# Shaping a nanobody loop against a NinB family protein

How can a binder cover greasy side chains while satisfying the polar groups beside them? This site on a NinB family protein combines helices bearing hydrophobic residues with loops whose backbone needs hydrogen bonds, from water or from a partner.

Target sequence: MTKEVVIRVDSIKGAQFALSRASAAISKGIEAGPIEVVLRRPGKSRLQEEKYHAMIGDIHRQCFRGYSVEGVKAVLVNQFAHEMEEQGTPLSKPGERVWDWVLQSPVYVRPSTTKFRKAEAAAFMEFLYATGAELEVAWSEPALKAYSEFKEAA

Starting nanobody: QVQLQESGGGSVQPGGSLTLSCAASGYTGSIKYMGWFRQAPGKENEGVAAINTRSGAATYADSVKGRFTISRDNAKDTVYLRMNSLKPEDTAIYYCASSDRTFGGLLVNPYWGQGTQVTVSS

Predicted complex (target, then binder):
């Protein structure tokens, strides 16, 4: 199975570094055969995760230093899922408990943000914004941009 | 304003027990929650247990449920973590933390102790 090389370019300032990396990858890859270079926008699921991560990162850095980012994300997703259940609009793909027959105990599988429907993603963005306000988070420029882009698309 | 001092760390064989202590001093009247965290080599910091110092309600990470017990002595501003059935994967630096609020079981803007080493090896 041939693995793609993906190089993300987020800004014009970063483009020269990205082109240098791309050139090295092409030079190495051509040794094994022809190479295609594809310019495409990031995938929809990846773009959505980046918006969440900007806001989650601010919450984590300002309020939960000492915890892992993944741990903070898991807690935020679980609190969101709980709030949605209390509102009578549970997530379409909720967390689940899976029985481990060897350990004879349940294993909890938290909801995945990549599986949110459009309306759920919108609600999650609003949840993050409201949570940050409650925790007195000072939003960074990337987080404000992510939220404003969400509001414009809504 | 809040200082936390851990003690009770050390080395133990698998299956053994240790009890950690965390004594709070300073502006301890603001403390509503206390908890224990750990960081193993090459891993991210993780929460282990937390307790509401007023109600005594405790929460635990799934990896330690049934083996670890958090308790408190509010007269001494001290919390304890009794660790039973210790495993090599419990090896870590254990940190005490305190806060005046929580979110989703996490401590918000916690004060941290200096840490105490726990080593579980055969």
């Amino acid at each position: 199975m041939t693995k793609e090389v993906v190089i993300r370019v987020d800004s014009i300032k970063g483009a020269q570094f990205a082109l240098s990396r791309a050139s090295a990858a092409i030079s190495k890859g051509i040794e094994a055969g022809p190479i295609e270079v594809v310019l495409r926008r990031p995938g929809k699921s990846r773009l959505q995760e980046e918006k969440y991560h900007a806001m989650i990162g601010d919450i984590h850095r300002q309020c939960f230093r000492g915890y892992s980012v993944e741990g903070v994300k898991a807690v935020l997703v679980n609190q969101f899922a709980h709030e949605m259940e209390e509102q009578g609009t549970p997530l379409s793909k909720p967390g689940e408990r899976v029985w481990d027959w060897v350990l004879q105990s349940p294993v909890y599988v938290r909801p995945s943000t990549t599986k949110f429907r459009k309306a759920e993603a919108a609600a999650f963005m609003e949840f993050l914004y409201a949570t940050g306000a409650e925790l007195e988070v000072a939003w960074s420029e990337p987080a404000l941009k992510a939220y404003s882009e969400f509001k414009e698309a809504a | 304003q809040v200082q936390l001092q851990e003690s009770g760390g050390g080395s133990v064989q698998p299956g053994g027990s240790l009890t950690l202590s965390c004594a709070a001093s300073g502006y301890t009247g603001s403390i509503k929650y206390m908890g224990w965290f750990r960081q193993a080599p090459g891993k991210e910091n993780e929460g282990v247990a937390a307790i509401n110092t007023r109600s005594g309600a405790a929460t635990y990470a799934d990896s330690v449920k049934g083996r670890f017990t958090i308790s408190r002595d509010n007269a001494k501003d001290t919390v304890y973590l009794r660790m039973n059935s210790l495993k090599p994967e419990d090896t870590a630096i254990y940190y005490c933390a305190s806060s005046d609020r929580t979110f989703g079981g996490l401590l918000v803007n916690p004060y941290w102790g200096q840490g105490t080493q726990v080593t579980v090896s055969s």

Every structure and outcome here is a prediction, and none rests on a binding measurement. Numbering runs sequentially along each chain and follows no antibody scheme.

At the start, binder F103, L106 and V108 cover a hydrophobic patch around target F64, while framework residues meet target G66, Y67 and S68. All mutations fall in the binder's CDR3 loop, and each round builds on the working design, the best so far.

## Round 1

Problem: What follows from L107P, N109W and P110K?

Solution: The variant ranks lower, and the starting design stays. Binder L107 and N109 originally make backbone hydrogen bonds to target Y67 and C63. Proline lacks an amide hydrogen and could disturb this arrangement, but the variant cannot be placed reliably enough to tell.

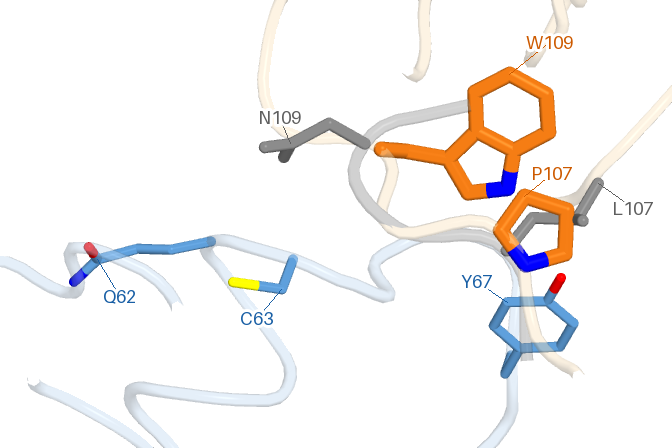
N109W and L107P near target Q62, C63 and Y67, with old side chains gray, new ones orange and target residues blue. Dashes in these pictures mark polar contacts in a single prediction; only those that persist from model to model count as bonds in the text.

## Round 2

Problem: How do the hydrophobic exchanges F103V, L106M and V108I fare?

Solution: They are predicted to be strongly deleterious. Binder F103 lies against target F64, V75, L76, Q79 and T131, a span that valine probably cannot cover. The new binding mode is uncertain, and the other mutations may contribute.

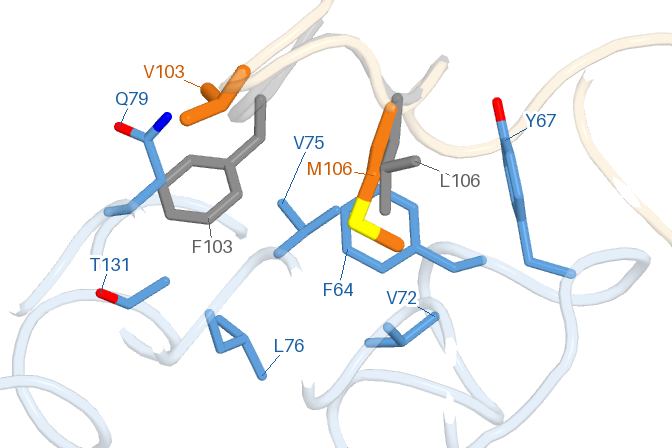
F103V and L106M, overlaid on the earlier pose, near target F64, Y67 and V75.

## Round 3

Problem: What happens with F103L, G104E and V108I?

Solution: By the model, binding becomes much less likely, and no dependable complex emerges. Leucine gives up the broad aromatic face at 103, while glutamate adds charge where binder G104 only grazes target V75 and Q79. Either could be costly.

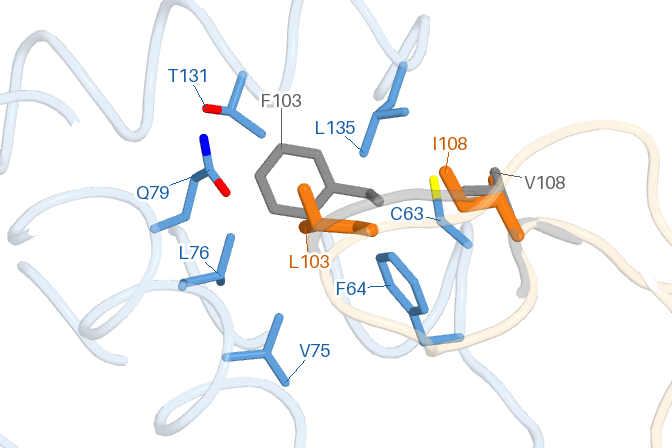
F103L and V108I beside target F64, L76 and L135.

## Round 4

Problem: Where do L106M, L107Y and N109R leave the design?

Solution: It ranks higher, and all three mutations enter the working design. Binder M106 covers target F64, Y67, V72 and V75 as leucine does, and Y107 retains the backbone bond to target Y67.

Binder R109 keeps the backbone pairing with target C63, packs against that residue, and adds hydrogen bonds to the backbone of target Q62, L135 and E136. Arginine's reach and multiple donors suit such a cluster of carbonyls, which plausibly explains the gain, though no mutation is isolated. Elsewhere, binder N45 stops packing against target G66, and binder E44 nears the like-charged target E70.

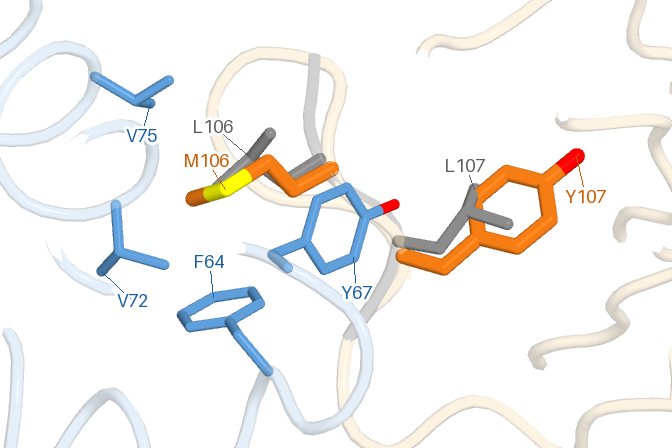
L106M and L107Y with target F64, Y67, V72 and V75.

## Round 5

Problem: What is the effect of R101Y, F103L and P110L?

Solution: A large drop in affinity is expected. Binder R101 donates a hydrogen bond to the backbone of target E134, which tyrosine may not reproduce, and the ring at 103 is again removed. Without a trustworthy pose, both explanations remain guesses.

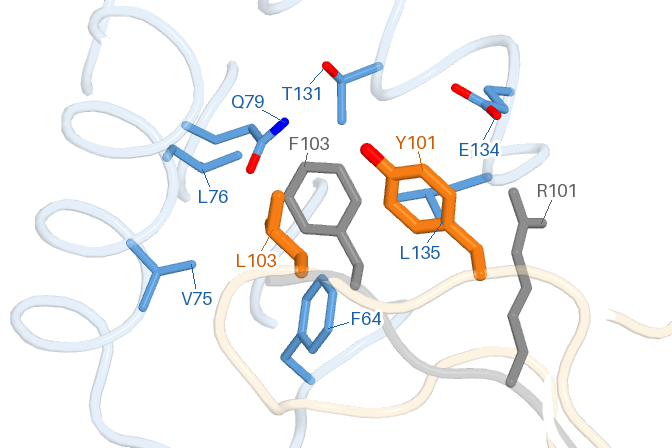
F103L and R101Y near target F64, T131 and E134.

## Round 6

Problem: Do F103N, Y107F and V108I help or hurt?

Solution: Together they are predicted to be deleterious. Binder N103 forms a hydrogen bond with target Q79 but surrenders the ring's packing, while F107 and I108 keep their predecessors' contacts. The polar bond seems a poor trade for buried hydrophobic surface.

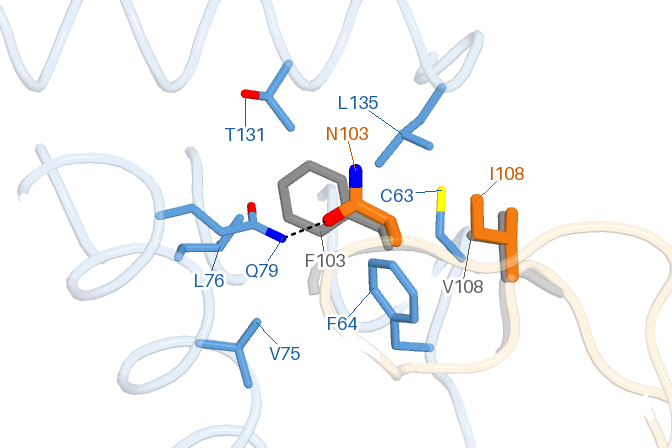
F103N and V108I among target F64, Q79 and L135.

## Round 7

Problem: How does the design respond to F103W, G104S and Y107F?

Solution: These mutations are expected to enhance affinity, and all join the working design. Binder W103 keeps the phenylalanine's partners and also reaches target F127 and L135, suggesting that the larger indole fills the patch more completely.

Binder S104 adds a hydrogen bond to target Q79, so here a polar contact accompanies the packing. F107 preserves the backbone bond to target Y67, which needs no tyrosine hydroxyl. The credit belongs to the combination.

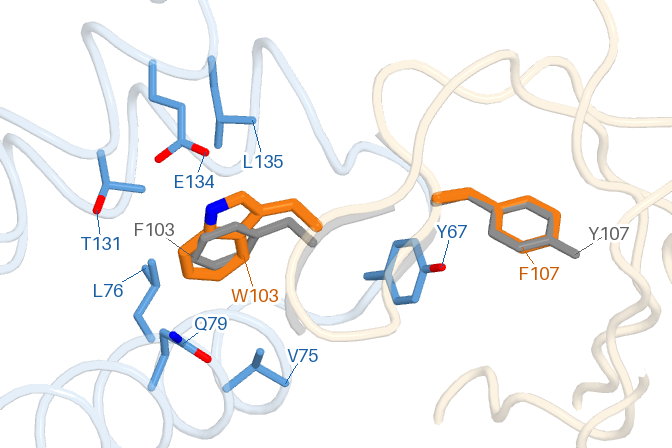
F103W and Y107F with target Y67, L76, T131 and L135.

## Round 8

Problem: What do W103I, V108P and R109Q bring?

Solution: The variant ranks far lower, with its placement unresolved. Isoleucine offers less surface than the indole, proline constrains the backbone where binder V108 meets target F64 and L135, and glutamine lacks arginine's reach. Several anchors may weaken at once.

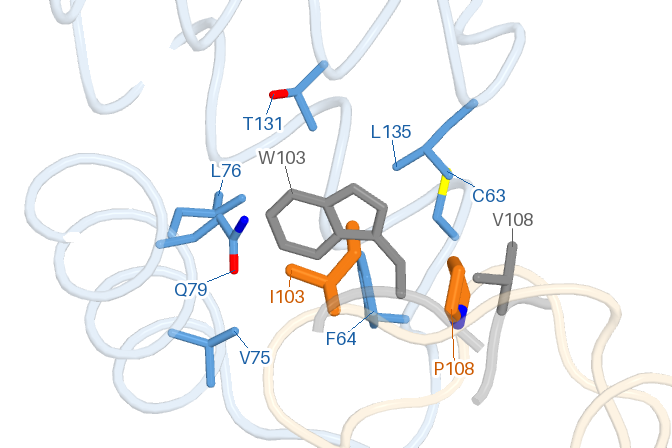
W103I and V108P near target C63, F64 and L135.

## Round 9

Problem: How do F107L, V108A and R109Y compare with the working design?

Solution: They are predicted to reduce affinity sharply. Alanine probably leaves target F64 and L135 less covered, and tyrosine cannot match arginine's set of hydrogen-bond donors. The model supplies no firm contacts to confirm this.

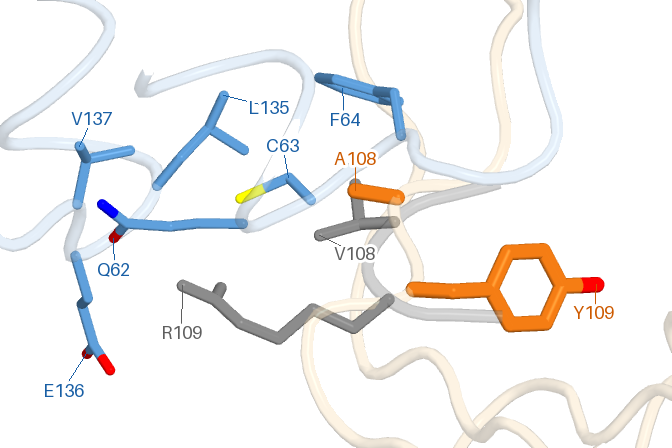
R109Y and V108A beside target Q62, F64, L135 and E136.

## Round 10

Problem: What if W103F, M106L and F107L restore the starting residues?

Solution: The result ranks lower. Binder F103 loses touch with target F127, and L106 with target V72, while L107 keeps the backbone bond. Thinner packing is a likely cause, although leucine at 106 does reach target V72 in the starting design.

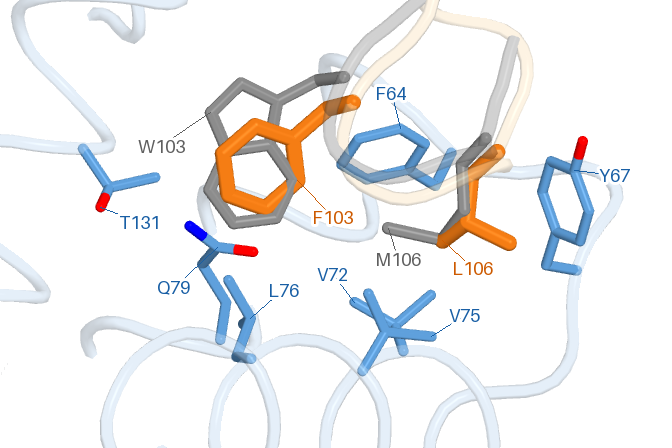
W103F and M106L with target F64, V72 and V75.

## Round 11

Problem: What comes of V108M, R109Q and P110Q?

Solution: The model finds this variant far less likely to bind. The pose shifts, and binder Q109 trades bonds to the backbone of target Q62, L135 and E136 for bonds to that of R65 and G66. Binder M108 adds contact with target C63, while Q110 finds no stable partner. The new contacts apparently do not repay the losses.

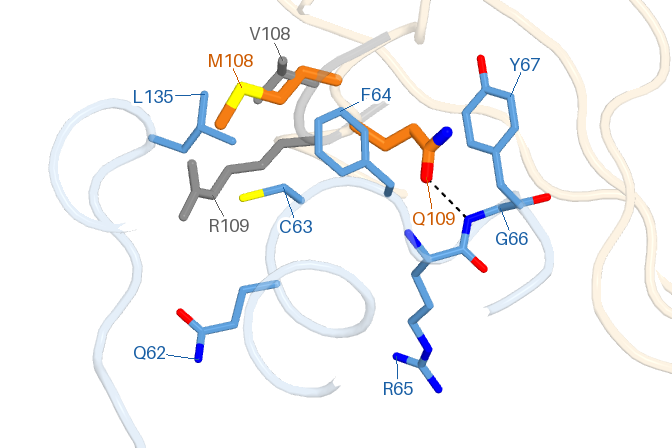
R109Q and V108M near target Q62, C63, R65 and G66.

## Round 12

Problem: Where do R101V, F107L and V108W rank?

Solution: They fall far below the working design, without a reliable docking. Valine cannot make the salt bridge that binder R101 now forms with target E134, and tryptophan at 108 may crowd target F64 and L135.

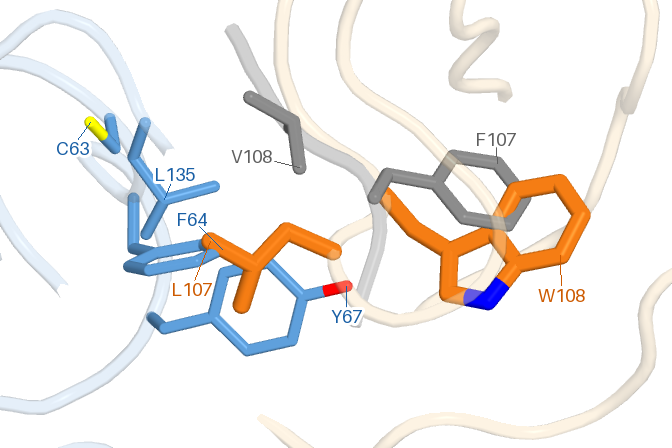
V108W and F107L, superimposed on the earlier pose, beside target F64, Y67 and L135.

## Round 13

Problem: What should we expect from W103Y, V108F and R109T?

Solution: The prediction is strongly deleterious. In a shifted pose, binder Y103 touches only target F64, L76 and T131, F108 leaves target F64 for C63, and T109 bonds only to target C63. Extra bulk at 108 and shorter reach at 109 may together unseat the loop.

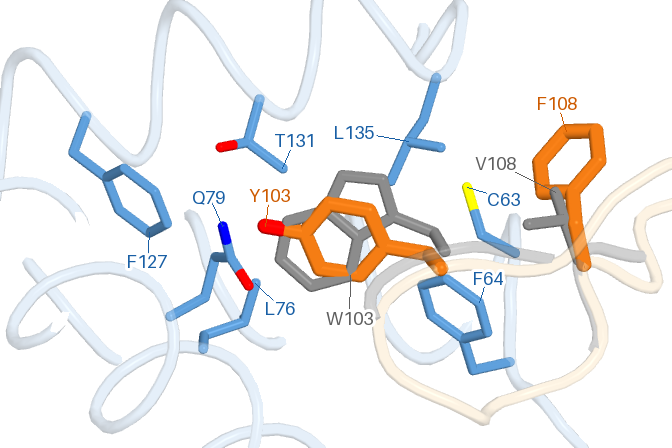
W103Y and V108F among target C63, F64, L76 and L135.

## Round 14

Problem: How do R101L, S104K and R109K affect the design?

Solution: Expected affinity falls steeply. Binder L101 loses both links to target E134, and K104 rests against target V75 and Q79 without serine's hydrogen bond. Binder K109 holds target C63 but misses Q62, L135 and E136, hinting that positive charge alone cannot replace arginine's branched donor group.

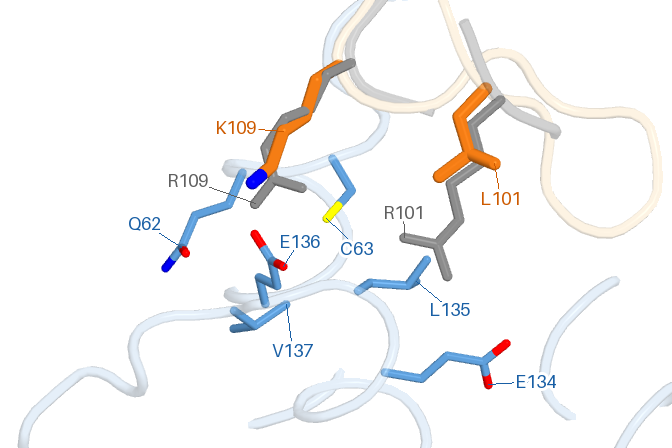
R109K and R101L with target Q62, E134, L135 and E136.

## Round 15

Problem: What results from G105P, R109L and P110L?

Solution: The variant ranks much lower, and its geometry is uncertain. Leucine's side chain at 109 cannot donate hydrogen bonds. Binder G105 and P110 only brush the target, so any effect of replacing them may come through loop shape.

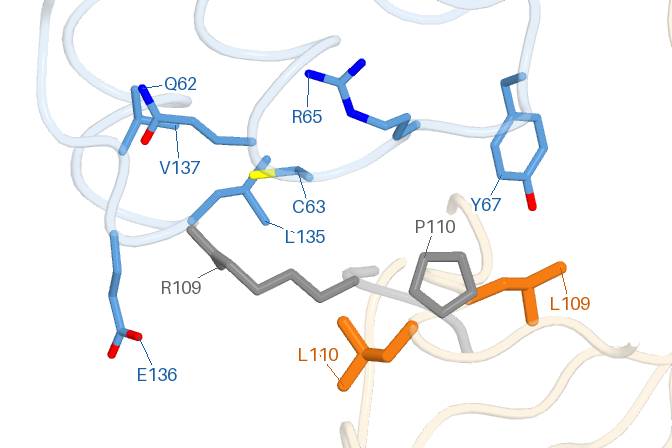
R109L and P110L, laid over the earlier pose, near target Q62, C63 and R65.

## Round 16

Problem: Which way do W103Y, S104R and F107L move the design?

Solution: They are expected to reduce affinity. Binder R104 still bonds to target Q79, but Y103 loses target Q79 and F127, consistent with a smaller ring covering less. Framework hydrogen bonds from binder E44 and W112 to target S68 and R65 also disappear.

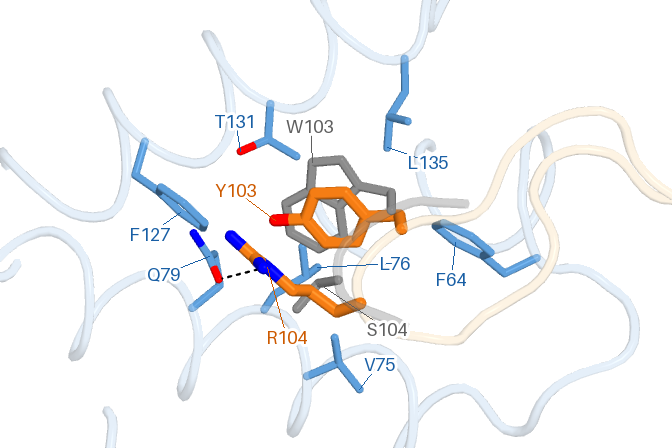
W103Y and S104R beside target V75, Q79 and F127.

## Round 17

Problem: What does the model make of G105L, V108W and R109I?

Solution: It rates binding as far less likely and settles on no convincing pose. Bulk replaces the flexible binder G105 and compact V108, while isoleucine removes arginine's donors. Crowding and lost hydrogen bonds are both plausible.

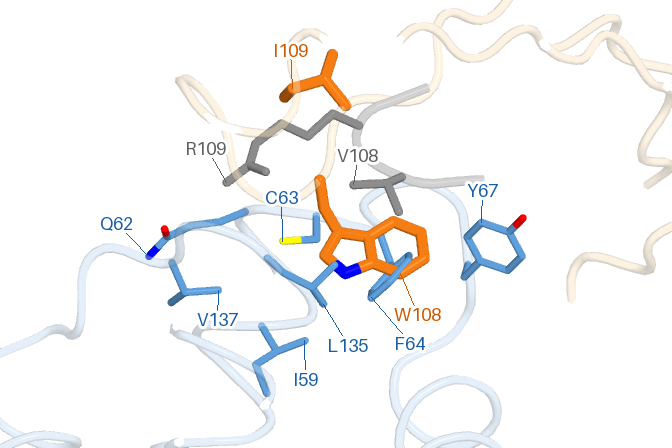
V108W and R109I, placed on the earlier pose, near target Q62, F64 and L135.

## Round 18

Problem: How do W103K, R109Y and P110L perform?

Solution: They are predicted to be highly deleterious, so the working design stands. Lysine would bring charge to the hydrophobic surface around target F64 and L76, and binder R109 is lost as well. The variant's own contacts cannot be assigned reliably.

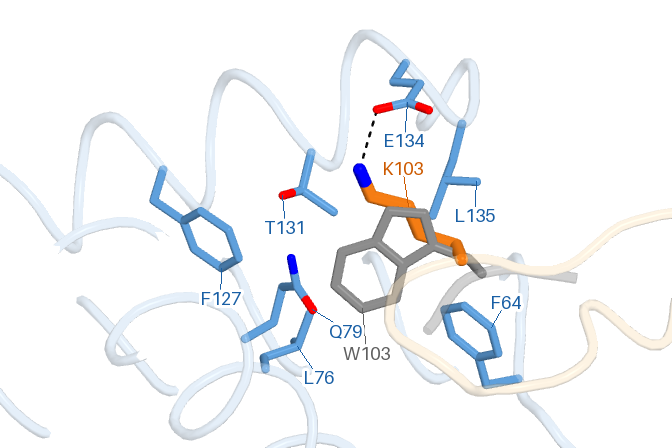
W103K with target F64, L76, F127 and L135.

## What this target wants from a binder

The best design comes from round 7 and ranks far above the start, carrying F103W, G104S, L106M, L107F and N109R. Its interface is predicted with confidence.

Final sequence: QVQLQESGGGSVQPGGSLTLSCAASGYTGSIKYMGWFRQAPGKENEGVAAINTRSGAATYADSVKGRFTISRDNAKDTVYLRMNSLKPEDTAIYYCASSDRTWSGMFVRPYWGQGTQVTVSS

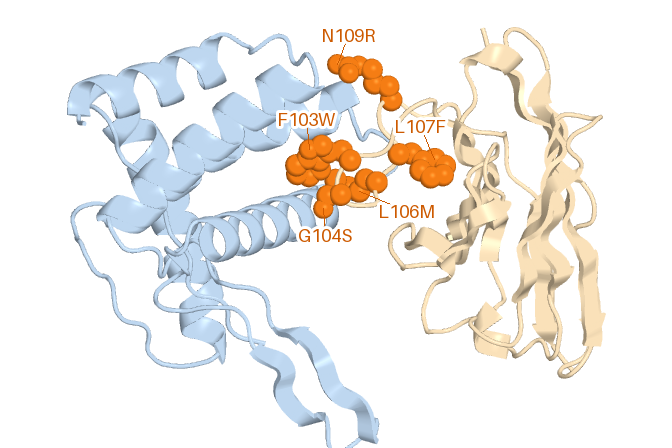
The final complex, with the target pale blue, the binder pale orange and side chains that differ from the start as orange spheres.

The predictions favor a hydrophobic center with polar anchors around it. Binder position 103 prefers a large aromatic, with tryptophan reaching from target F64 and V75 to F127 and L135. A flexible hydrophobe such as methionine at 106 and a compact valine at 108 complete the cover, while 107 contributes through its backbone.

At the edges, the favored binder residues are R109 for the backbone of target Q62, L135 and E136, R101 for target E134, and a small hydrogen-bonding S104 for target Q79. Framework F37, E44, N45 and W112 hold the target loop from R65 to S68.

The predictions disfavor combinations that shrink or charge 103, resize 108, remove either arginine, or add or remove loop prolines. Because the mutations come in groups, each preference is an inference, but together they favor keeping the hydrophobic patch covered and the neighboring carbonyls paired.